# Reshaping a Nanobody Surface Against a DNA Breaking-Rejoining Protein

The target is a DNA breaking-rejoining protein from the bacterium *Segatella salivae*; the sequence shown may be one domain of it. The binder is a nanobody, a single antibody domain that meets its target mainly through three loops, CDR1 to CDR3. Structures and outcomes alike are computed: no laboratory binding measurement enters this account, and every effect is a prediction. Residues are numbered sequentially along each chain as shown.

Target sequence: MNKYILQKSSTRPNGWVLTDRENGIVITFDEGLFNESQNVTPLEDVSHTPQELARIMREMGEWVARYHGAICFKDTFVFEFSEDESELHLVRTKPPRWRLVLNRGEFDNIKLATSLRKAAEFLTKKVR

Starting binder sequence: EVQLVESGGGLVQAGGSLRLSCVASGINVENSILAWYRQPPGNERDWVATIIKDWTRYADSVKGRFTVSRDNAKNTLYLQMNSLEPEDTATYYCWDLLSKIWGQGTLVTVSS

This is the structural model for those sequences.
Amino acid sequence: MNKYILQKSSTRPNGWVLTDRENGIVITFDEGLFNESQNVTPLEDVSHTPQELARIMREMGEWVARYHGAICFKDTFVFEFSEDESELHLVRTKPPRWRLVLNRGEFDNIKLATSLRKAAEFLTKKVR
Amino acid sequence: EVQLVESGGGLVQAGGSLRLSCVASGINVENSILAWYRQPPGNERDWVATIIKDWTRYADSVKGRFTVSRDNAKNTLYLQMNSLEPEDTATYYCWDLLSKIWGQGTLVTVSS
Repeated sequence: MNKYILQKSSTRPNGWVLTDRENGIVITFDEGLFNESQNVTPLEDVSHTPQELARIMREMGEWVARYHGAICFKDTFVFEFSEDESELHLVRTKPPRWRLVLNRGEFDNIKLATSLRKAAEFLTKKVR
Repeated sequence: EVQLVESGGGLVQAGGSLRLSCVASGINVENSILAWYRQPPGNERDWVATIIKDWTRYADSVKGRFTVSRDNAKNTLYLQMNSLEPEDTATYYCWDLLSKIWGQGTLVTVSS
């Protein structure tokens, strides 16, 4: 089991609970509103300096955005990695909901990003 | 409204076993961060164990002797206490981290 536990909230409608079990910090947030709605609670007897807490929370946010971005942000389209990072997912978060799975294979990040940028340019190119 | 009701306390001889129950309402124990605390007579409340999904954490003083678990169908948290010692004498409380609600407590007395 990795350092982070993500689960639905038992007390907040559409809420989520993210736990860093190594540092003993719990963040709660509303689905789609990670940055706007988070509340932080330490586990039993856990104490951190403000600087340590800021680092812990930044790392928690980076992890959840990277692997679970679809529940963090209200954007219609978000990207997520699979936990082993073998796949990149483009997720449509609003109806009609779907997930496009891209096997990274041997692509380095630069080659993949270049290809995706070209696809975006193709889709947004104006036609007279 | 969140409510937690402990039961199962009593008098037990050293070396014995006891299982405590905490029945919850207003929350779903499956998705809750739940803990057991205890308050020895004349002392402050001490943390005993926590459960988050399949992850459990124990105070050093109870590791290997106590086991926390839950039954999601009954919405109930359990504390199995084995190899009880007189130092385990306390009122045991169930706690929900996110709602910050305590149960009323159940008294465990371990005689030598």

The site on the target combines strands and loops. I5, V17 and V26 offer greasy surface, Q7, S10, T19 and T41 are polar, and charge comes from K8, R21, E44 and D45. In the starting model, CDR1 lies along Q7, S10 and V26. In CDR2, I52 touches I5, T19 and L43; K53 touches I5 and Q7; W55 covers I5, R21 and L43; and R57 forms a salt bridge with E44. CDR3 adds L97 against T41 and L98 against V17. This starting design is the first baseline.

## 1. I52L

The mutation I52L swaps one CDR2 aliphatic residue for another of equal size. The mutant ranks far lower than the baseline, which stays in place. I52 rests on the target's I5, T19 and L43; with L52 the model finds no dependable placement. Since size and greasiness barely change, the likely issue is shape: isoleucine branches next to the backbone, leucine one carbon further out.

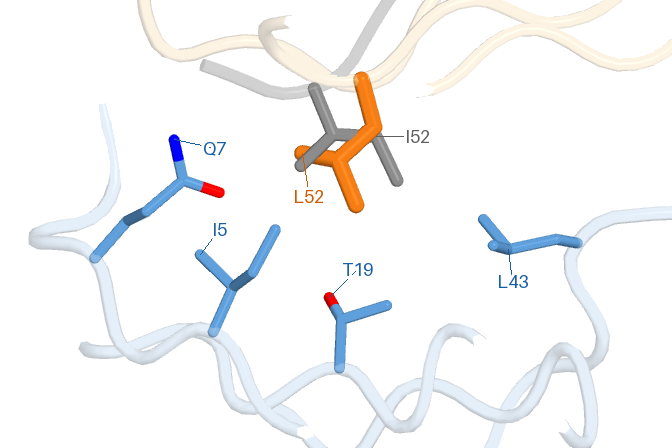
Close-up of I52L with target residues I5, Q7, T19 and L43; the old side chain is gray, the new one orange and the target blue. Each close-up shows one of several predicted models, with close polar atoms joined by dashes; some don't hold up in repeat predictions, and the text doesn't count them.

## 2. R57F

Near the end of CDR2, R57F replaces a positive charge with an aromatic ring. It is expected to reduce affinity severely, and the baseline is unchanged. R57 forms a salt bridge with the target's E44 and its side chain also hydrogen-bonds to that residue's backbone. Phenylalanine has no charge to offer E44, which probably explains much of the loss; the mutant's own pose is too uncertain to show more.

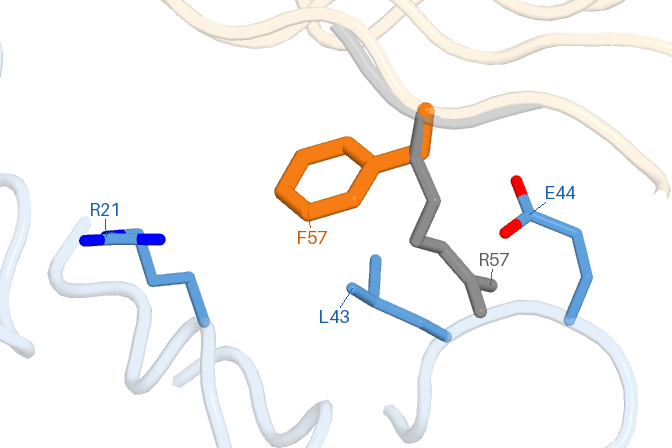
Close-up of R57F, laid onto the earlier design's pose, with target residues R21, L43 and E44.

## 3. I52H

Position 52 changes again, now to a polar ring: I52H. This mutant also ranks far below the baseline and is not carried forward. The contacts of I52 with I5, T19 and L43 have no reliable replacement in the model. Histidine is more polar than isoleucine, so it is probably a poor partner for the greasy side chain of I5.

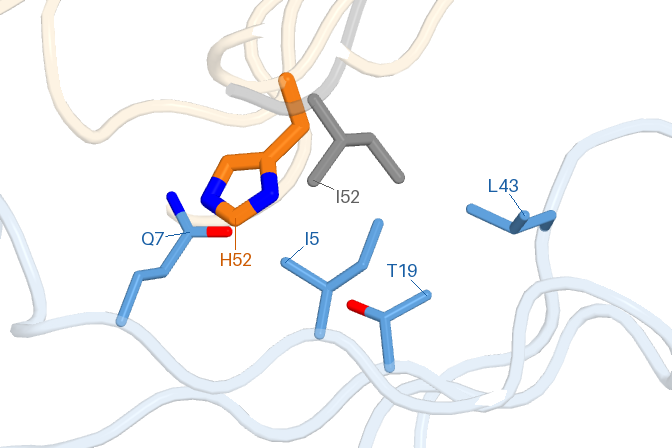
Close-up of I52H, laid onto the earlier design's pose, with target residues I5, Q7, T19 and L43.

## 4. I52V

I52V trims the same side chain by one carbon. The mutant ranks higher and becomes the new baseline. V52 keeps I5 and T19 but gives up L43, which R57 now touches instead; the framework residue Y37 loses its contact with E44. Valine shares isoleucine's branch next to the backbone, so the site may favor that shape in a slightly smaller form.

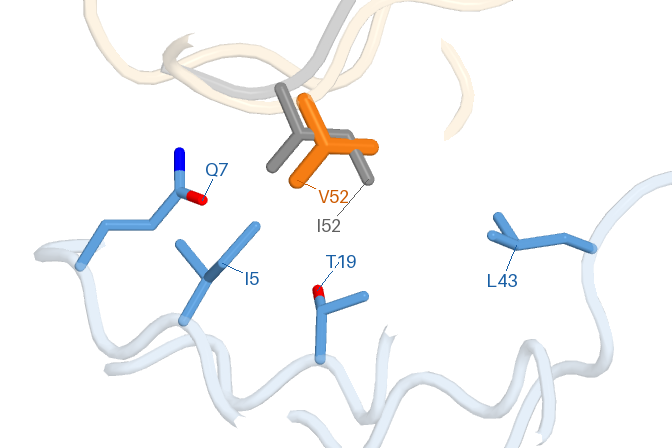
Close-up of I52V with target residues I5, Q7, T19 and L43.

## 5. V52L, K53Y and W55Y

Three CDR2 mutations arrive together: V52L, K53Y and W55Y. The combination is expected to reduce affinity greatly, so V52 remains in the baseline. Before the change, V52 touches I5 and T19, K53 touches I5, and W55 spans I5, R21 and L43. None of the replacements has a trustworthy position. Leucine at 52 also fails alone in the starting design, so it may contribute here, but the shares of the two tyrosines cannot be separated.

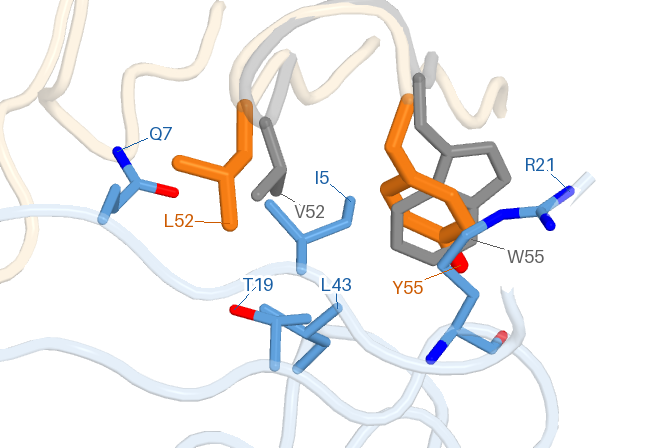
Close-up of W55Y and V52L, laid onto the earlier design's pose, with target residues I5, Q7, T19, R21 and L43.

## 6. S32A, R57K and S99N

This mutant changes S32A in CDR1, R57K in CDR2 and S99N in CDR3. It ranks higher than the baseline and replaces it. The contacts alone would not suggest this: A32 loses the hydrogen bond to S10, and K57 keeps the salt bridge with E44 but drops the backbone hydrogen bond and L43. N99, like S99, only grazes T11. Elsewhere, L98 gains T28 while W47 loses D45. Lysine preserves the positive charge facing E44, which may be why the swap is tolerated, but the source of the gain is not isolated.

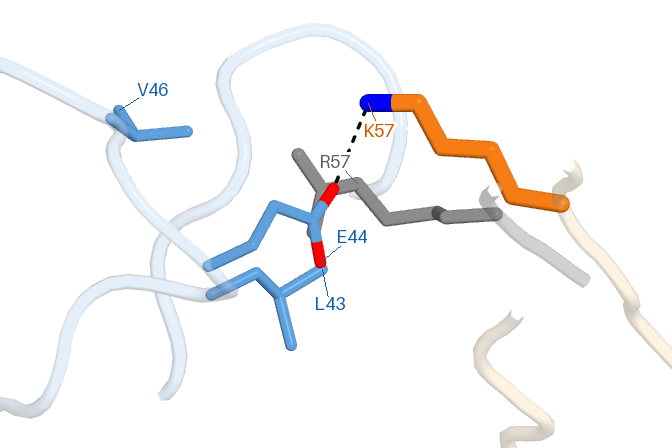
Close-up of R57K with target residues L43, E44 and V46.

## 7. K53S

K53S shortens a CDR2 side chain and removes its charge. The mutant ranks level with the baseline, which is kept. K53 lies against I5 and Q7, whereas S53 only skims them. The lost contact apparently matters little, perhaps because neither target residue carries a charge for lysine to pair with.

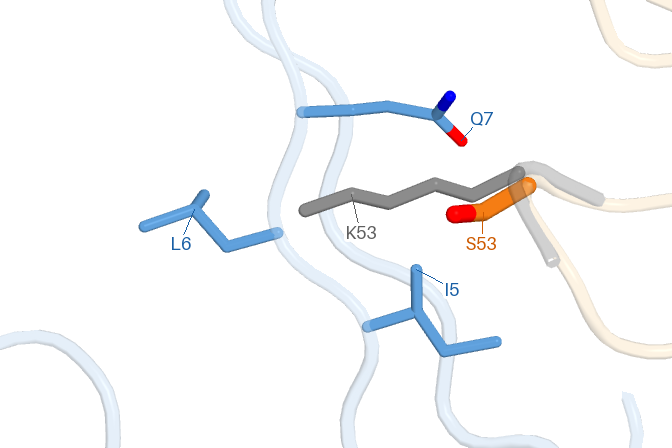
Close-up of K53S with target residues I5, L6 and Q7.

## 8. W55E

W55E exchanges the large aromatic residue of CDR2 for a small acidic one. Its ranking falls far below the baseline, which stands. W55 covers I5, R21 and L43. E55 still reaches I5 and R21, adds M1 and even forms a salt bridge with R21, yet loses L43. The new charge pair evidently does not compensate, probably because glutamate lacks tryptophan's broad greasy surface.

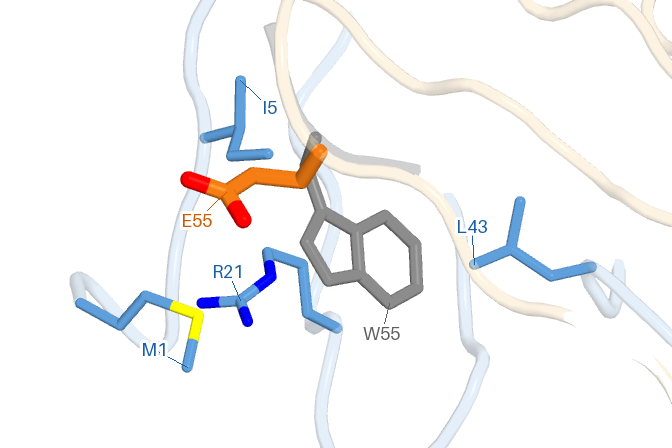
Close-up of W55E with target residues M1, I5, R21 and L43.

## 9. N31Q

In CDR1, N31Q lengthens an amide side chain by one carbon. No real shift in affinity is expected, and the baseline holds. Residue 31 hydrogen-bonds to Q7 through its own backbone, and that bond survives, as does contact with S10; only K8 is lost. A bond made by the backbone depends less on side-chain identity, which fits the flat result.

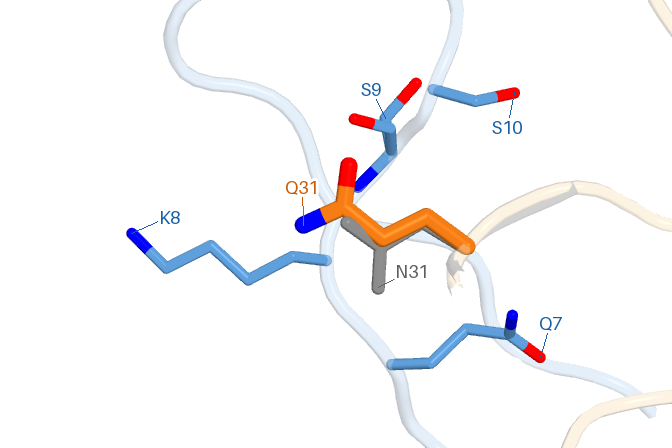
Close-up of N31Q with target residues Q7, K8, S9 and S10.

## 10. E30I

E30I turns an acidic CDR1 residue into a greasy one. The mutant ranks about equal to the baseline, and E30 is retained. Either side chain comes only marginally near Q7, so a large change in chemistry has little to act on.

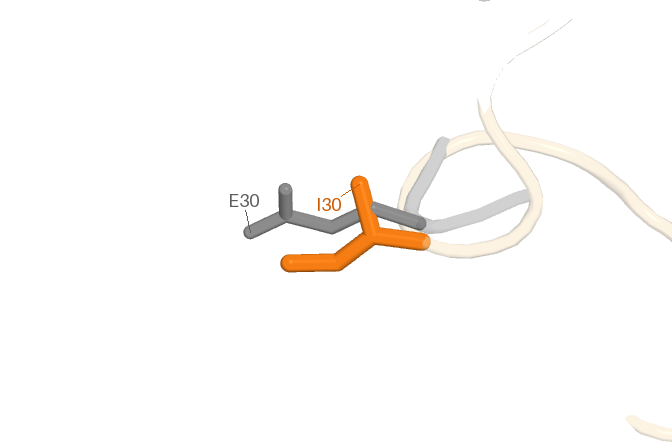
Close-up of E30I; no target residue is close enough to be drawn.

## 11. A32S, V52N and N99S

One mutation falls in each CDR: A32S, V52N and N99S. Together they rank far lower, and the baseline does not move. The nanobody now sits differently on the target. V52 leaves I5 and T19, and N52 ends up loosely beside N39 and V40, while S32 and S99 have no lasting partner. Asparagine's polarity suits I5 poorly, a plausible cause, though the three changes are not separated.

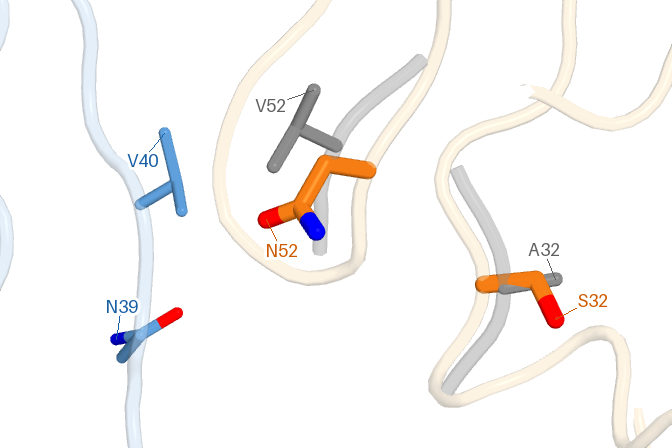
Close-up of V52N and A32S, the old binder laid onto the new pose, with target residues N39 and V40.

## 12. V52N and K57R

V52N returns, paired with K57R in the same loop. This mutant too is expected to reduce affinity greatly, so V52 and K57 stay. The pose shifts again: N52 is loosely near N39 and V40, and R57 bonds to the backbones of P42, L43 and V46 rather than pairing with E44. Those bonds do not make up for the displaced interface. V52N is common to both shifted poses and so a reasonable suspect, but neither case tests it alone.

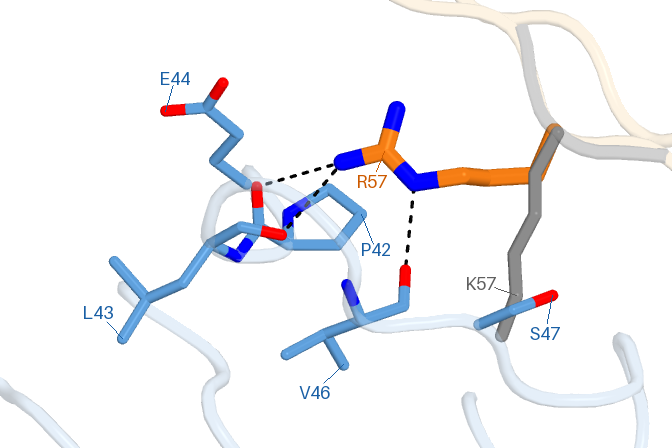
Close-up of K57R, the old binder laid onto the new pose, with target residues P42, L43, E44, V46 and S47.

## 13. A32S

A32S is now made alone, restoring the original CDR1 serine. It ranks on a par with the baseline, which keeps A32. S32 regains a hydrogen bond to S10 where A32 has only a faint contact. The extra bond brings no visible benefit; one possibility is that it merely replaces bonds to water.

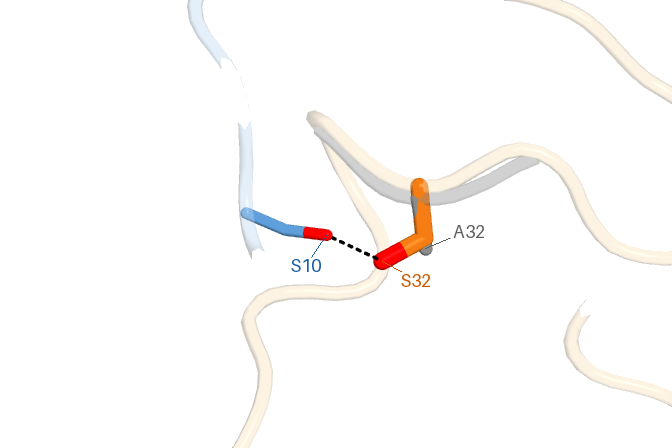
Close-up of A32S with target residue S10.

## 14. A32S, K57Q and L97F

A32S is joined by K57Q in CDR2 and L97F in CDR3. The mutant drops far below the baseline and is set aside. No new contact can be trusted in its model. Because A32S alone is neutral, suspicion falls on the other two mutations or on the combination. Glutamine is uncharged and cannot keep K57's salt bridge with E44; phenylalanine is bulkier than the leucine resting on T41.

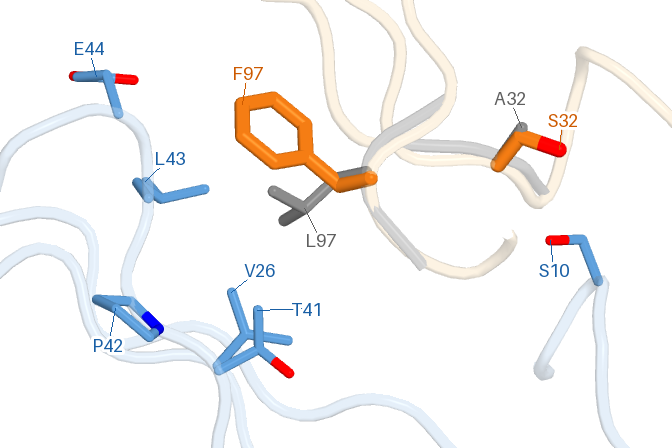
Close-up of L97F and A32S, laid onto the earlier design's pose, with target residues S10, V26, T41, P42, L43 and E44.

## 15. K53S and K57R

Two CDR2 mutations are combined: K53S and K57R. The pair is expected to enhance affinity and becomes the baseline. S53 again only skims I5 and Q7. R57 keeps the salt bridge with E44, adds a side-chain hydrogen bond to its backbone and touches L43. Elsewhere, I27 gains T11, N28 gains a backbone-to-backbone hydrogen bond with S10, and T50 rests on E44. As K53S alone is neutral, arginine's fuller grip is a likely contributor, though K57R is not tested by itself.

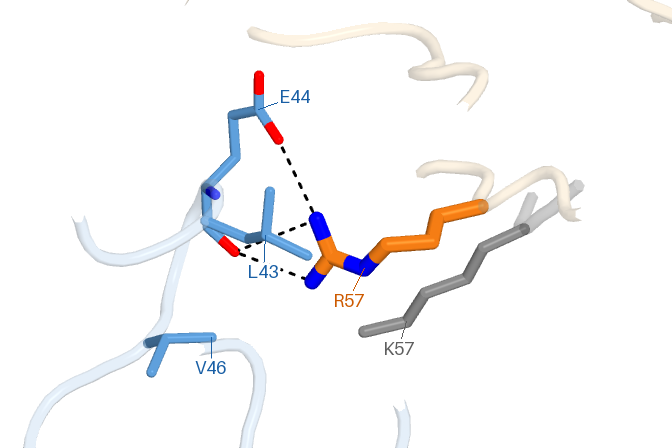
Close-up of K57R with target residues L43, E44 and V46.

## 16. N28I, N31D and A35K

Three mutations enter CDR1: N28I, N31D and A35K. The mutant ranks lower, and the baseline remains. K35 gains a salt bridge with E44 and a hydrogen bond to L43's backbone, and D31 gains a backbone hydrogen bond to Q7. Against this, residue 28 loses its backbone bond with S10, I27 leaves T11, and W47 and T50 leave E44. A second positive charge at E44, already paired with R57, may add little, but the individual effects are not resolved.

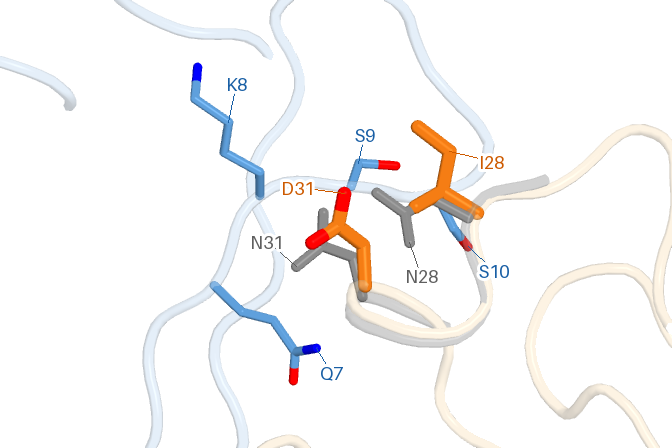
Close-up of N31D and N28I with target residues Q7, K8, S9 and S10.

## 17. V52N, S53K and N99A

This mutant joins V52N and S53K in CDR2 with N99A in CDR3. It ranks far below the baseline, which is unchanged. V52's contacts with I5 and T19 have no dependable successor, while S53 and N99 had only light contacts to lose. Placing polar asparagine against I5 is again the likeliest weakness, with the usual caution about combined mutations.

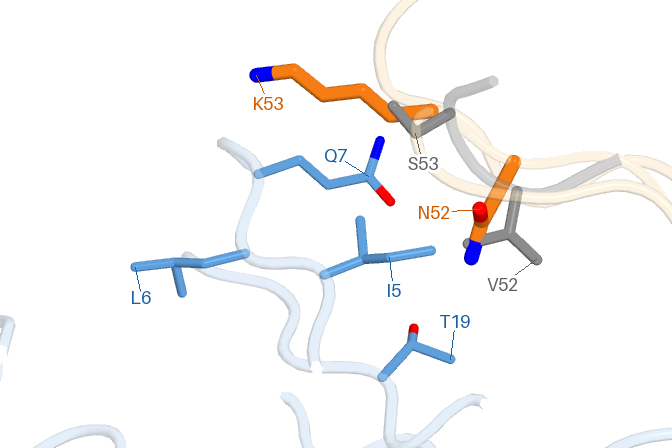
Close-up of V52N and S53K, laid onto the earlier design's pose, with target residues I5, L6, Q7 and T19.

## The overall best design

The best design is the mutant from section 15. It differs from the start by S32A, I52V, K53S and S99N, with arginine back at position 57. It ranks far higher than the start, and its modelled interface is held with moderate confidence.

Final binder sequence: EVQLVESGGGLVQAGGSLRLSCVASGINVENAILAWYRQPPGNERDWVATIVSDWTRYADSVKGRFTVSRDNAKNTLYLQMNSLEPEDTATYYCWDLLNKIWGQGTLVTVSS

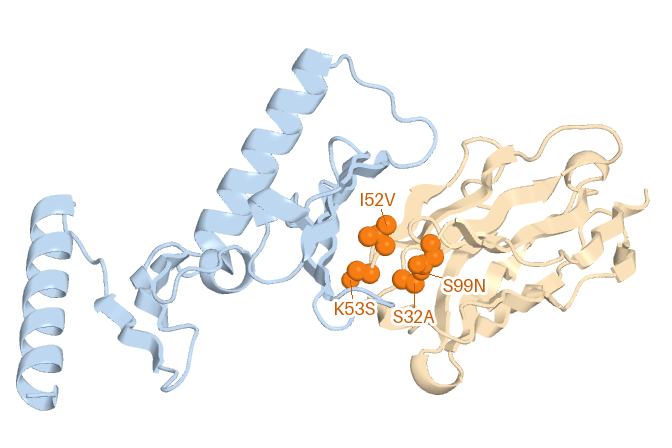
The whole final complex, with the target pale blue, the binder pale orange and the side chains that differ from the start shown as orange spheres.

## What this target wants from a binder

The predictions favor a CDR2-centered interface. Position 52, against I5 and T19, wants a compact aliphatic side chain branched next to the backbone: valine ranks above isoleucine, while leucine and histidine fail alone and asparagine appears only in failing combinations. Position 55 wants tryptophan's broad aromatic surface over I5, R21 and L43; glutamate fails despite its salt bridge, and tyrosine is seen only in a failing group.

Position 57 wants a positive charge facing E44. Arginine and lysine both appear in successful designs, phenylalanine fails alone, and glutamine is found only in a failing combination. Which of the two charged residues is better seems to depend on its neighbors.

Positions 30, 31, 32 and 53 are more forgiving: the single mutations tried there are neutral. In CDR3, leucines at 97 and 98 supply greasy contact, but only 97 is varied, and never alone. The predictions advise against polar residues at 52, against losing the charge at 57, and against assuming that an added hydrogen bond or salt bridge will repay a lost greasy contact.